Single mutations in a minibinder against a Rhodospirillales transglycosylase SLT domain-containing protein

The starting design was a 63-residue minibinder that laid an extended N-terminal loop and two helices against a mostly helical surface of its target, a transglycosylase SLT domain-containing protein from Rhodospirillales.

Target sequence: MALPGSLAAGETPDSPWTLCREATGQAEQARNLPPHLLTAIARTESGRWHADSSETLAWPWTVMAEGKGRFLPSKAAAIDTVRQLQARGVRNIDVGCMQVNLHHHATAFASLEAAFDPQVNVAYAADFLVALREEARSWTRAVGQYHSRQAIRGNGYRAKVFKAWREARHRANRTRQAALKAAREAEKNSDS

Starting binder: MDNEIDFDFTEEELKALSKSDLLILLKVLVEEYRENIDNPERSERLLKQIEKAVRIFHKQFLQ

A model of the two together, with the target as the first chain:
């Protein structure tokens, strides 16, 4: 029996709470998106309250269909839920971190396993948002169109996304300041 | 590709917001303006959006 590689102590096998945010952060950097914008969309789309950290975090095992949002406990449970919906003829199903609509984006994913892979789901949505930005020449327009091609329908959605965007920026700044303080304190104590 | 959000809402879009959503957006705009006060071009654009949103809020909700 081989042990996993020597990863940092912070890795936990049951922490889906970080998967979407890690993927959106990476996609933002890779595509030069406005910092935190894709993260804000993810939080608006699949946000689930996380009591331990007192914050709303995007949840990768999220299914929205028939006007009902579900946070499933695992990837397998989310896939099973979608298969049951599809077996009943339901086509209008939003899945994963970014709530990609399977009817509207019918060729986005090779399988439901891919659709619920946080990296794959987020990468597709990021590329979609980039295409919207290139067409609209405005991030504000692109965010509205991510939810709806009708700009008026997207207005309340954009307010929620931009509020989440400000919150993500403030959180990132607090995290950076805390890390800088910890590093200065560790440097002072290095002779111990 | 430019990675800066311009917040270029039209009057029609702002009029379609609920009272609470317009207030949320106003808070976003004001905080962004404050953080960009040292960038004259950006702060002027943000101020124009704030003034527009306030005017619409007044017309629709304060009479």

The binder's loop ran past target Asn32, Trp139 and Thr140, setting its own Ile5, Phe7 and Phe9 around target Phe162. Glu13, in the binder's first helix, paired with target Arg158. The second helix lay along target Ala159, Phe162 and Lys163 and presented glutamates to target Arg166 and Arg169.

Every structure and binding outcome here came from computation, not experiment. Each design added one mutation to the incumbent, meaning the best design up to that point.

The first design had tryptophan in place of Val28, and predicted affinity decreased sharply. The valine, in the binder's second helix, had rested against target Phe162 and Arg166. The mutant could not be placed on the target with confidence, so there were no new contacts to inspect. An indole ring was probably too large for a space that suited a small branched side chain.

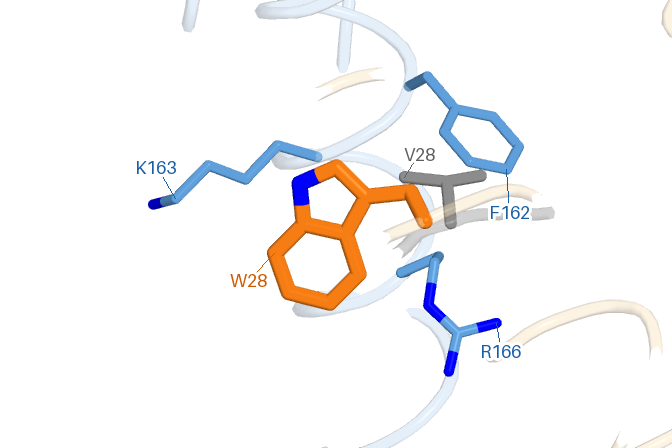
Tryptophan (orange) in place of binder Val28 (gray), with target Phe162, Lys163 and Arg166 in blue. The close-ups each come from a single predicted structure, whose polar contacts are dashed; some don't hold up in repeat predictions, and the text doesn't count them.

With asparagine in place of Phe7, the predicted effect was strongly negative. This loop phenylalanine had packed against target Phe162 and Trp165 while its backbone hydrogen-bonded to target Thr140. No reliable binding arrangement emerged for the mutant, suggesting that a small polar amide could not stand in for a ring on that aromatic surface.

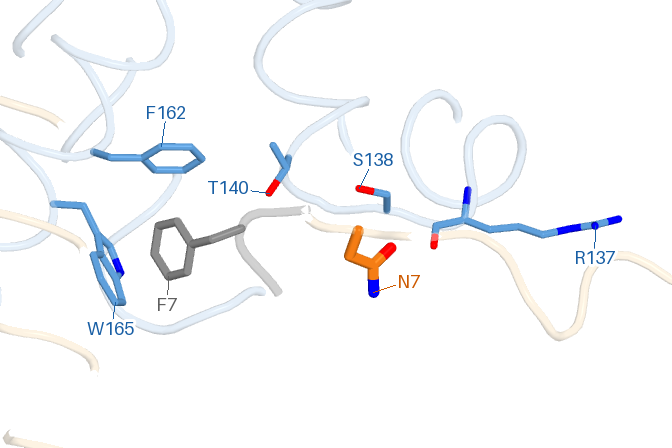
Asparagine in place of binder Phe7, overlaid on the incumbent's pose, with target Thr140, Phe162 and Trp165.

Glutamate in place of Asp8 increased predicted affinity, and this design became the incumbent. The aspartate had hydrogen-bonded to target Ser138 and Thr140, with a backbone bond to target Arg141, whereas the glutamate only grazed Thr140. Nearby in the loop, however, binder Asp6 gained packing and a hydrogen bond with target Ser138, plus a bond to the backbone of target Trp139. Lengthening one acid may have freed this polar site for a better-placed neighbor.

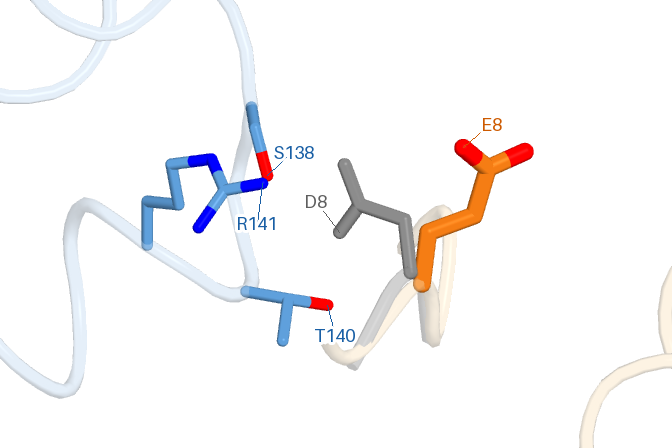
Glutamate in place of binder Asp8, beside target Ser138, Thr140 and Arg141.

On that background, glutamine in place of Phe9 left predicted affinity about the same, and the incumbent stayed. The ring had touched target Thr140, Arg158 and Phe162. Glutamine lost Phe162 but kept the others and hydrogen-bonded to Arg158. Elsewhere, binder Glu8 gained a backbone bond to target Arg141, binder Asp6 lost its packing on target Ser138, and binder Lys27 came against the like-charged target Arg166. The gains and losses plausibly cancelled.

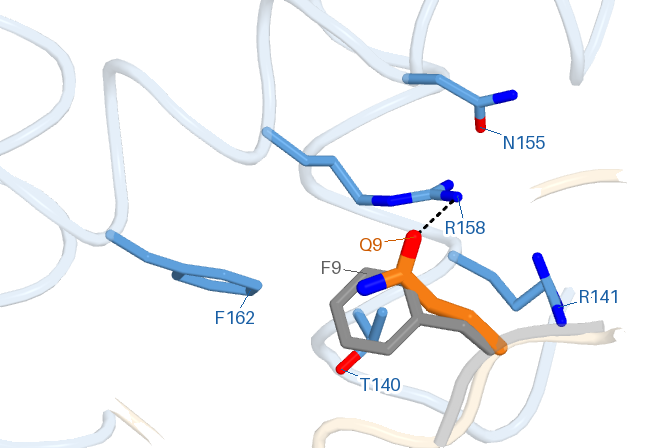
Glutamine in place of binder Phe9, with target Thr140, Arg158 and Phe162.

Tyrosine in place of Asp6 brought a large decrease in predicted affinity. From the binder's loop, the aspartate had hydrogen-bonded to target Ser138 and Thr140 and to the backbone of target Trp139 and Thr140. The tyrosine design had no trustworthy docked structure. A compact carboxylate can accept several closely spaced hydrogen bonds, an arrangement that a bulky phenol was unlikely to reproduce.

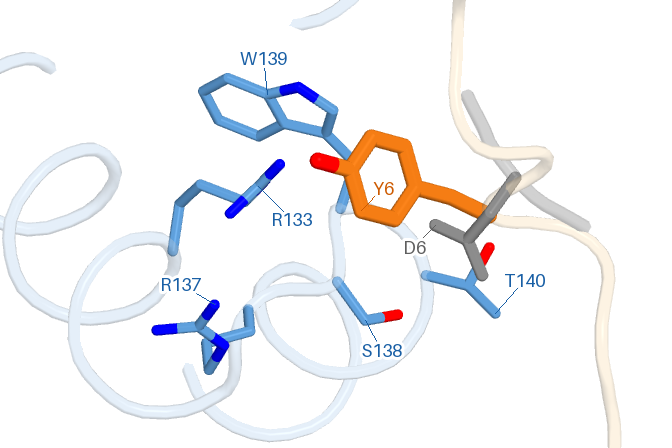
Tyrosine in place of binder Asp6, superimposed on the incumbent's pose, near target Ser138, Trp139 and Thr140.

Next came tryptophan in place of Glu32 in the binder's second helix, and the predicted effect was markedly negative. The glutamate had leaned on target Trp165 and formed salt bridges with target Arg166 and Arg169. Tryptophan lay against Trp165 and Arg169 but had no charge to offer. Packing alone apparently made a poor substitute for ion pairing on this basic patch.

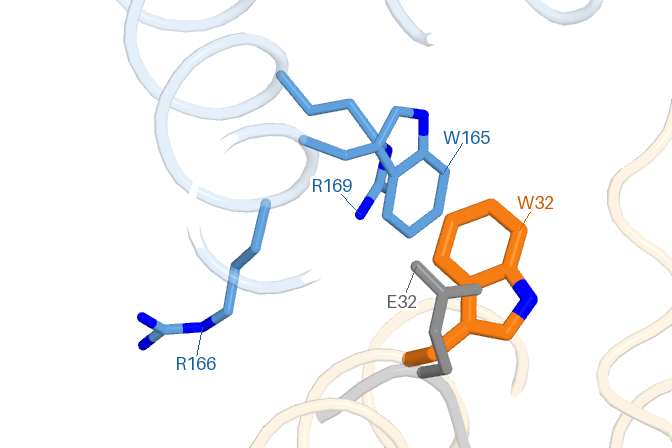
Tryptophan in place of binder Glu32, with target Trp165, Arg166 and Arg169.

For isoleucine in place of Leu25, the predicted effect was positive, and the mutation joined Glu8 in a new incumbent. Leucine had only brushed target Phe162, while isoleucine settled against target Ala159. Binder Glu35 lost its salt bridge to target Arg169 along the way. The two side chains are isomers, so the benefit probably came from shape, with branching nearer the backbone fitting the second helix more snugly to the target.

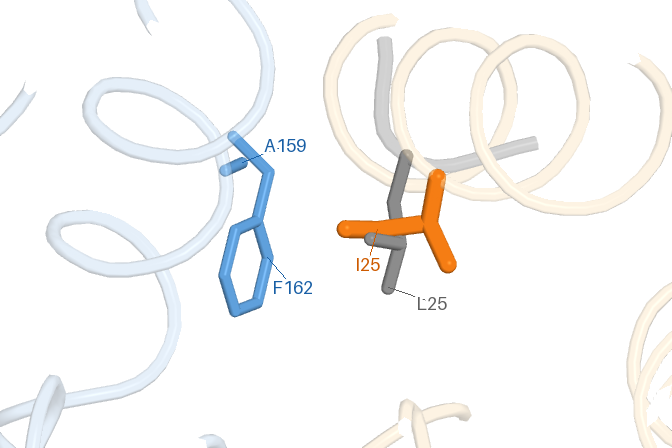
Isoleucine in place of binder Leu25, beside target Ala159 and Phe162.

Aspartate in place of Glu31, further along the same binder helix, made little difference to predicted affinity and was not kept. Both acids packed against target Arg166 and formed a salt bridge with it, but only glutamate hydrogen-bonded to target His170. The charge pair therefore seemed to matter more than the extra reach.

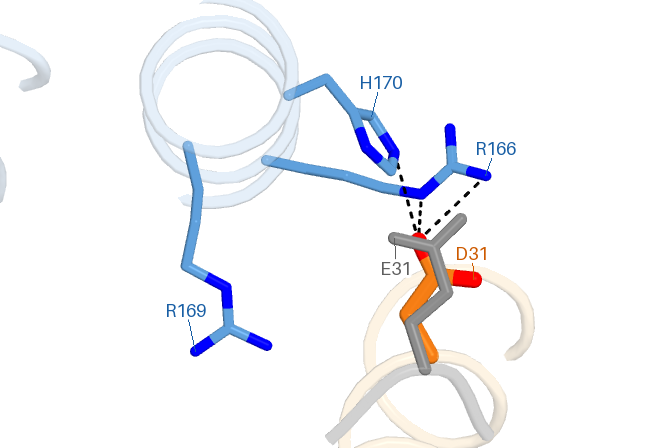
Aspartate in place of binder Glu31, with target Arg166, Arg169 and His170.

Putting tryptophan in place of Asp2 had a roughly neutral predicted effect, so the incumbent stood. The backbone hydrogen bond to target Trp139 survived. The new residue also bonded to the backbone of target Asn32 and spread across target Asn32, Val130, Arg133, Glu134 and Trp139. Meanwhile, binder Met1 lost its hold on Val130 and Trp139, so the tryptophan may largely have taken over surface that was already covered.

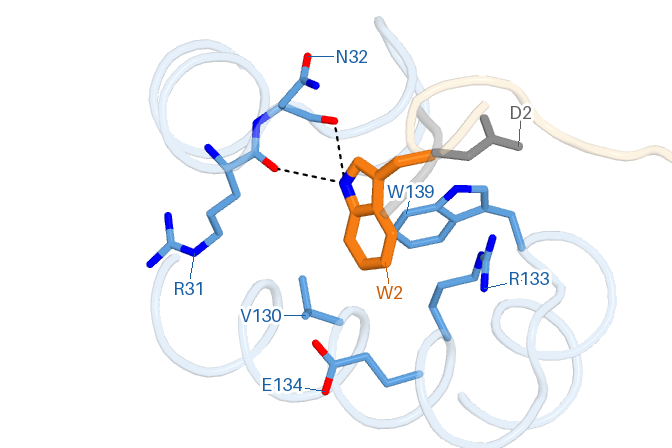
Tryptophan in place of binder Asp2, among target Asn32, Val130, Arg133, Glu134 and Trp139.

With glutamine in place of Asp21, predicted affinity hardly moved, and the mutation was set aside. Either residue, early in the binder's second helix, touched target Ala159. Glutamine added a hydrogen bond to the backbone of target Asn155, which perhaps gained little because it replaced similar bonds to water.

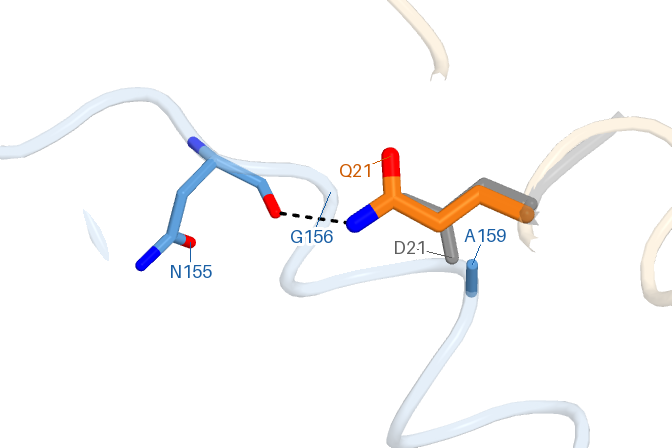
Glutamine in place of binder Asp21, near target Asn155, Gly156 and Ala159.

A design carrying leucine in place of Met1 roughly matched the incumbent in predicted affinity and did not replace it. Methionine had lain across target Val130, Arg133 and Trp139. Leucine retained only Trp139 but made a backbone hydrogen bond to target Asn32. The tip of the binder's loop seemed able to trade contacts at little cost.

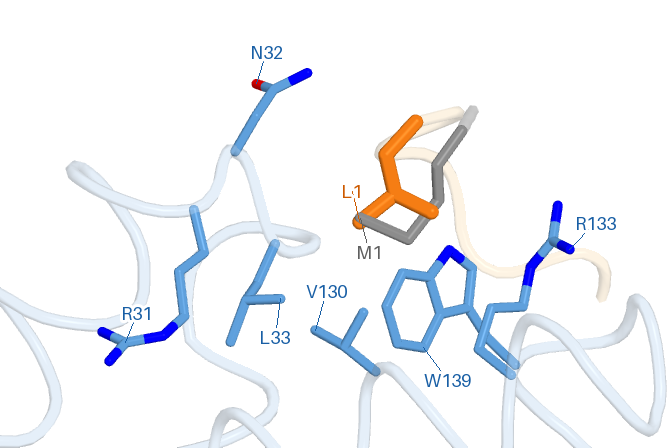
Leucine in place of binder Met1, with target Asn32, Val130, Arg133 and Trp139.

Leucine in place of Glu13 decreased predicted affinity greatly. From the binder's first helix, the glutamate had formed salt bridges with target Arg141 and Arg158. Leucine merely rested on Arg158, and binder Phe9 lost its own contact with that arginine. The acid likely both balanced the positive charges and held Arg158 where the phenylalanine could reach it.

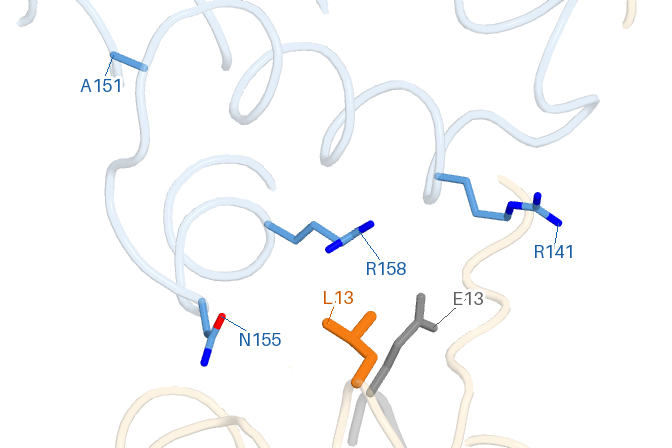
Leucine in place of binder Glu13, beside target Arg141 and Arg158.

Serine in place of Asn3 had a large negative predicted effect. The asparagine had hydrogen-bonded to target Asn32 and nestled against the target loop from Asn32 to Pro34. Serine made no consistent contact, and the binder sat differently on the target. Although still polar, it may have been too short to secure this end of the binder's loop.

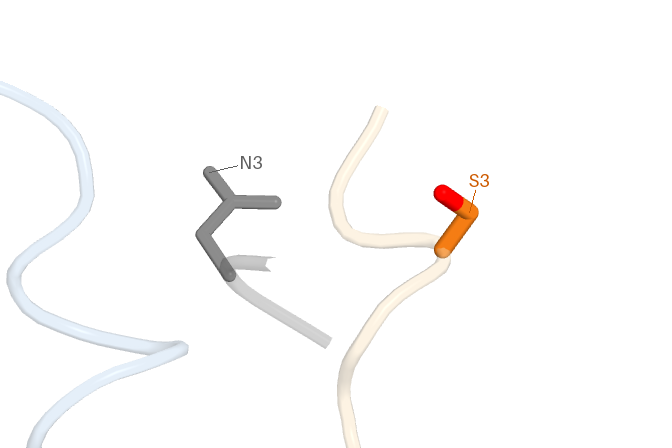
Serine in place of binder Asn3, with the incumbent overlaid on this design's pose.

When the loop carried glutamate in place of Phe9, predicted affinity decreased. The glutamate formed salt bridges with target Arg141 and Arg158 and still packed against the latter, but the ring's contacts with target Thr140 and Phe162 were gone. Glutamine had given up Phe162 without penalty, so that loss alone was an unlikely cause. Losing Thr140 as well, or bringing another acid to arginines already paired with binder Glu13, could have made the difference.

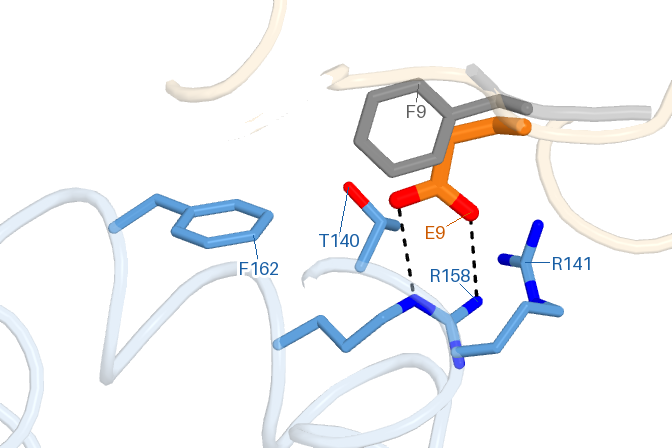
Glutamate in place of binder Phe9, with target Thr140, Arg141, Arg158 and Phe162.

The predicted effect of leucine in place of Asp21 was negative. Both residues touched target Ala159, so the contacts did not explain the result. Since glutamine had been tolerated, this binder position may have preferred a polar side chain without needing a charge.

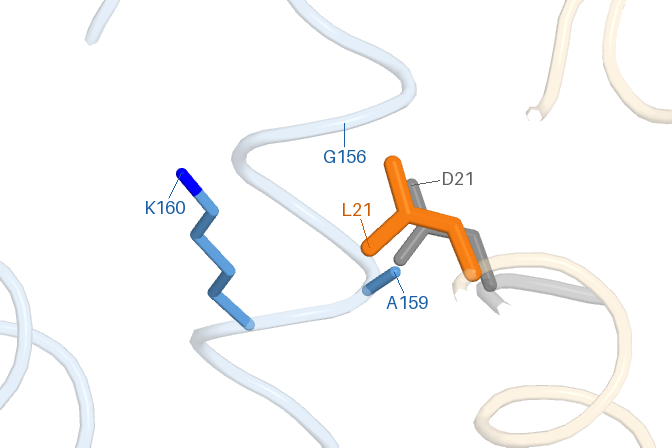
Leucine in place of binder Asp21, near target Gly156, Ala159 and Lys160.

Leucine in place of Phe7 led to a decrease in predicted affinity. It preserved the backbone bond to target Thr140 and still met target Phe162 and Trp165. Further away, binder Glu13 lost its salt bridge to target Arg141 and binder Glu31 its bond to target His170, while binder Glu35 regained target Arg169. The penalty was milder than with asparagine, suggesting that hydrophobicity did part of the job here and the ring's size and flatness did the rest.

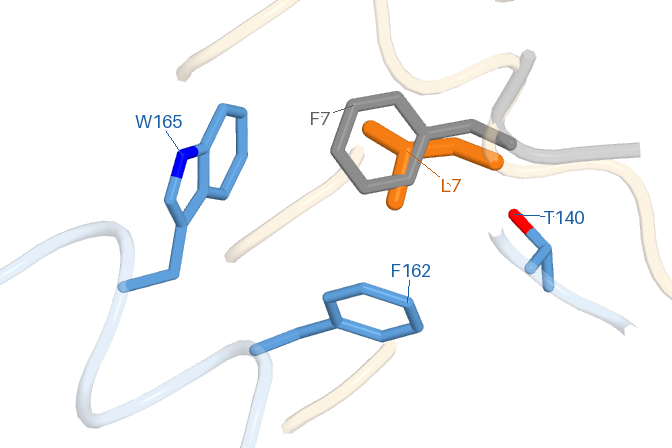
Leucine in place of binder Phe7, with target Thr140, Phe162 and Trp165.

With serine in place of Asp6, predicted affinity decreased steeply. The aspartate's hydrogen bonds to target Ser138, Trp139 and Thr140 vanished, and the binder adopted another placement in which serine just skimmed target Arg166. A small replacement had now fared poorly as well as a large one, which pointed to the missing carboxylate more than to bulk.

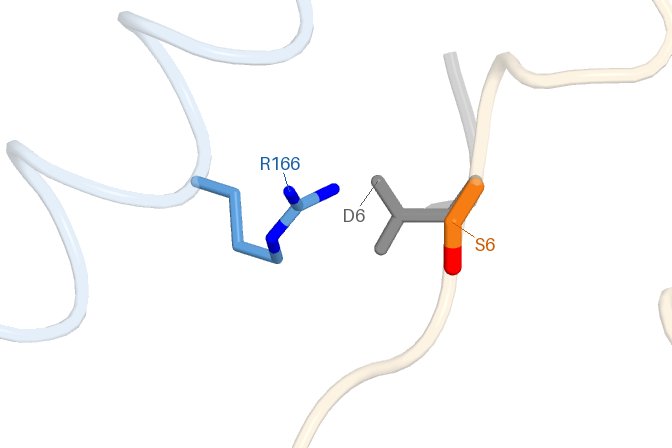
Serine in place of binder Asp6, with target Arg166.

The best design overall carried glutamate in place of Asp8 and isoleucine in place of Leu25. Both mutations were conservative, yet its predicted affinity was far higher than the starting design's, and its interface was modelled with confidence.

Final binder: MDNEIDFEFTEEELKALSKSDLLIILKVLVEEYRENIDNPERSERLLKQIEKAVRIFHKQFLQ

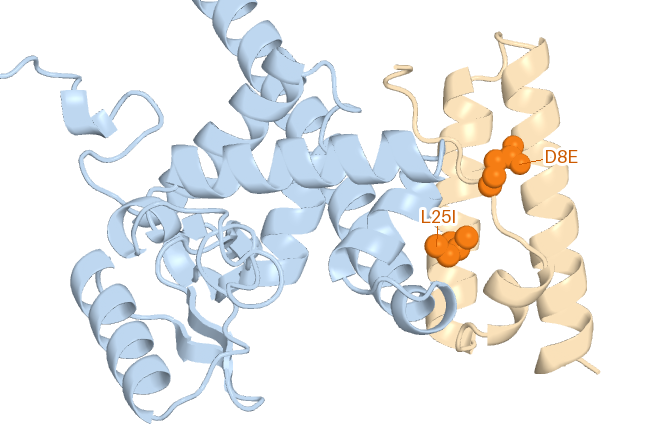
The final complex, with the target in pale blue, the binder in pale orange, and binder Glu8 and Ile25 as orange spheres.

For this target, the predictions favored a binder loop with asparagine at position 3 against target Asn32 to Pro34, aspartate at 6 bonded to target Ser138 through Thr140, and phenylalanine at 7 on target Phe162 and Trp165. Binder Ile5 shared that aromatic surface but was never varied. Glutamate was preferred at 8, apparently because it left room for binder Asp6, and position 9 accepted phenylalanine or glutamine.

In the binder's helices, the predictions favored acids at 13, 31 and 32 facing the target's arginines, compact branched hydrophobes at 25 and 28 near target Ala159 and Phe162, and a polar residue at 21. They gave no reward for extra contacts at the N-terminal tip. They argued against hydrophobic replacements at binder positions 13, 21 and 32, a bulky ring at 28, an acid at 9, and giving up the binder's Asn3, Asp6 or Phe7.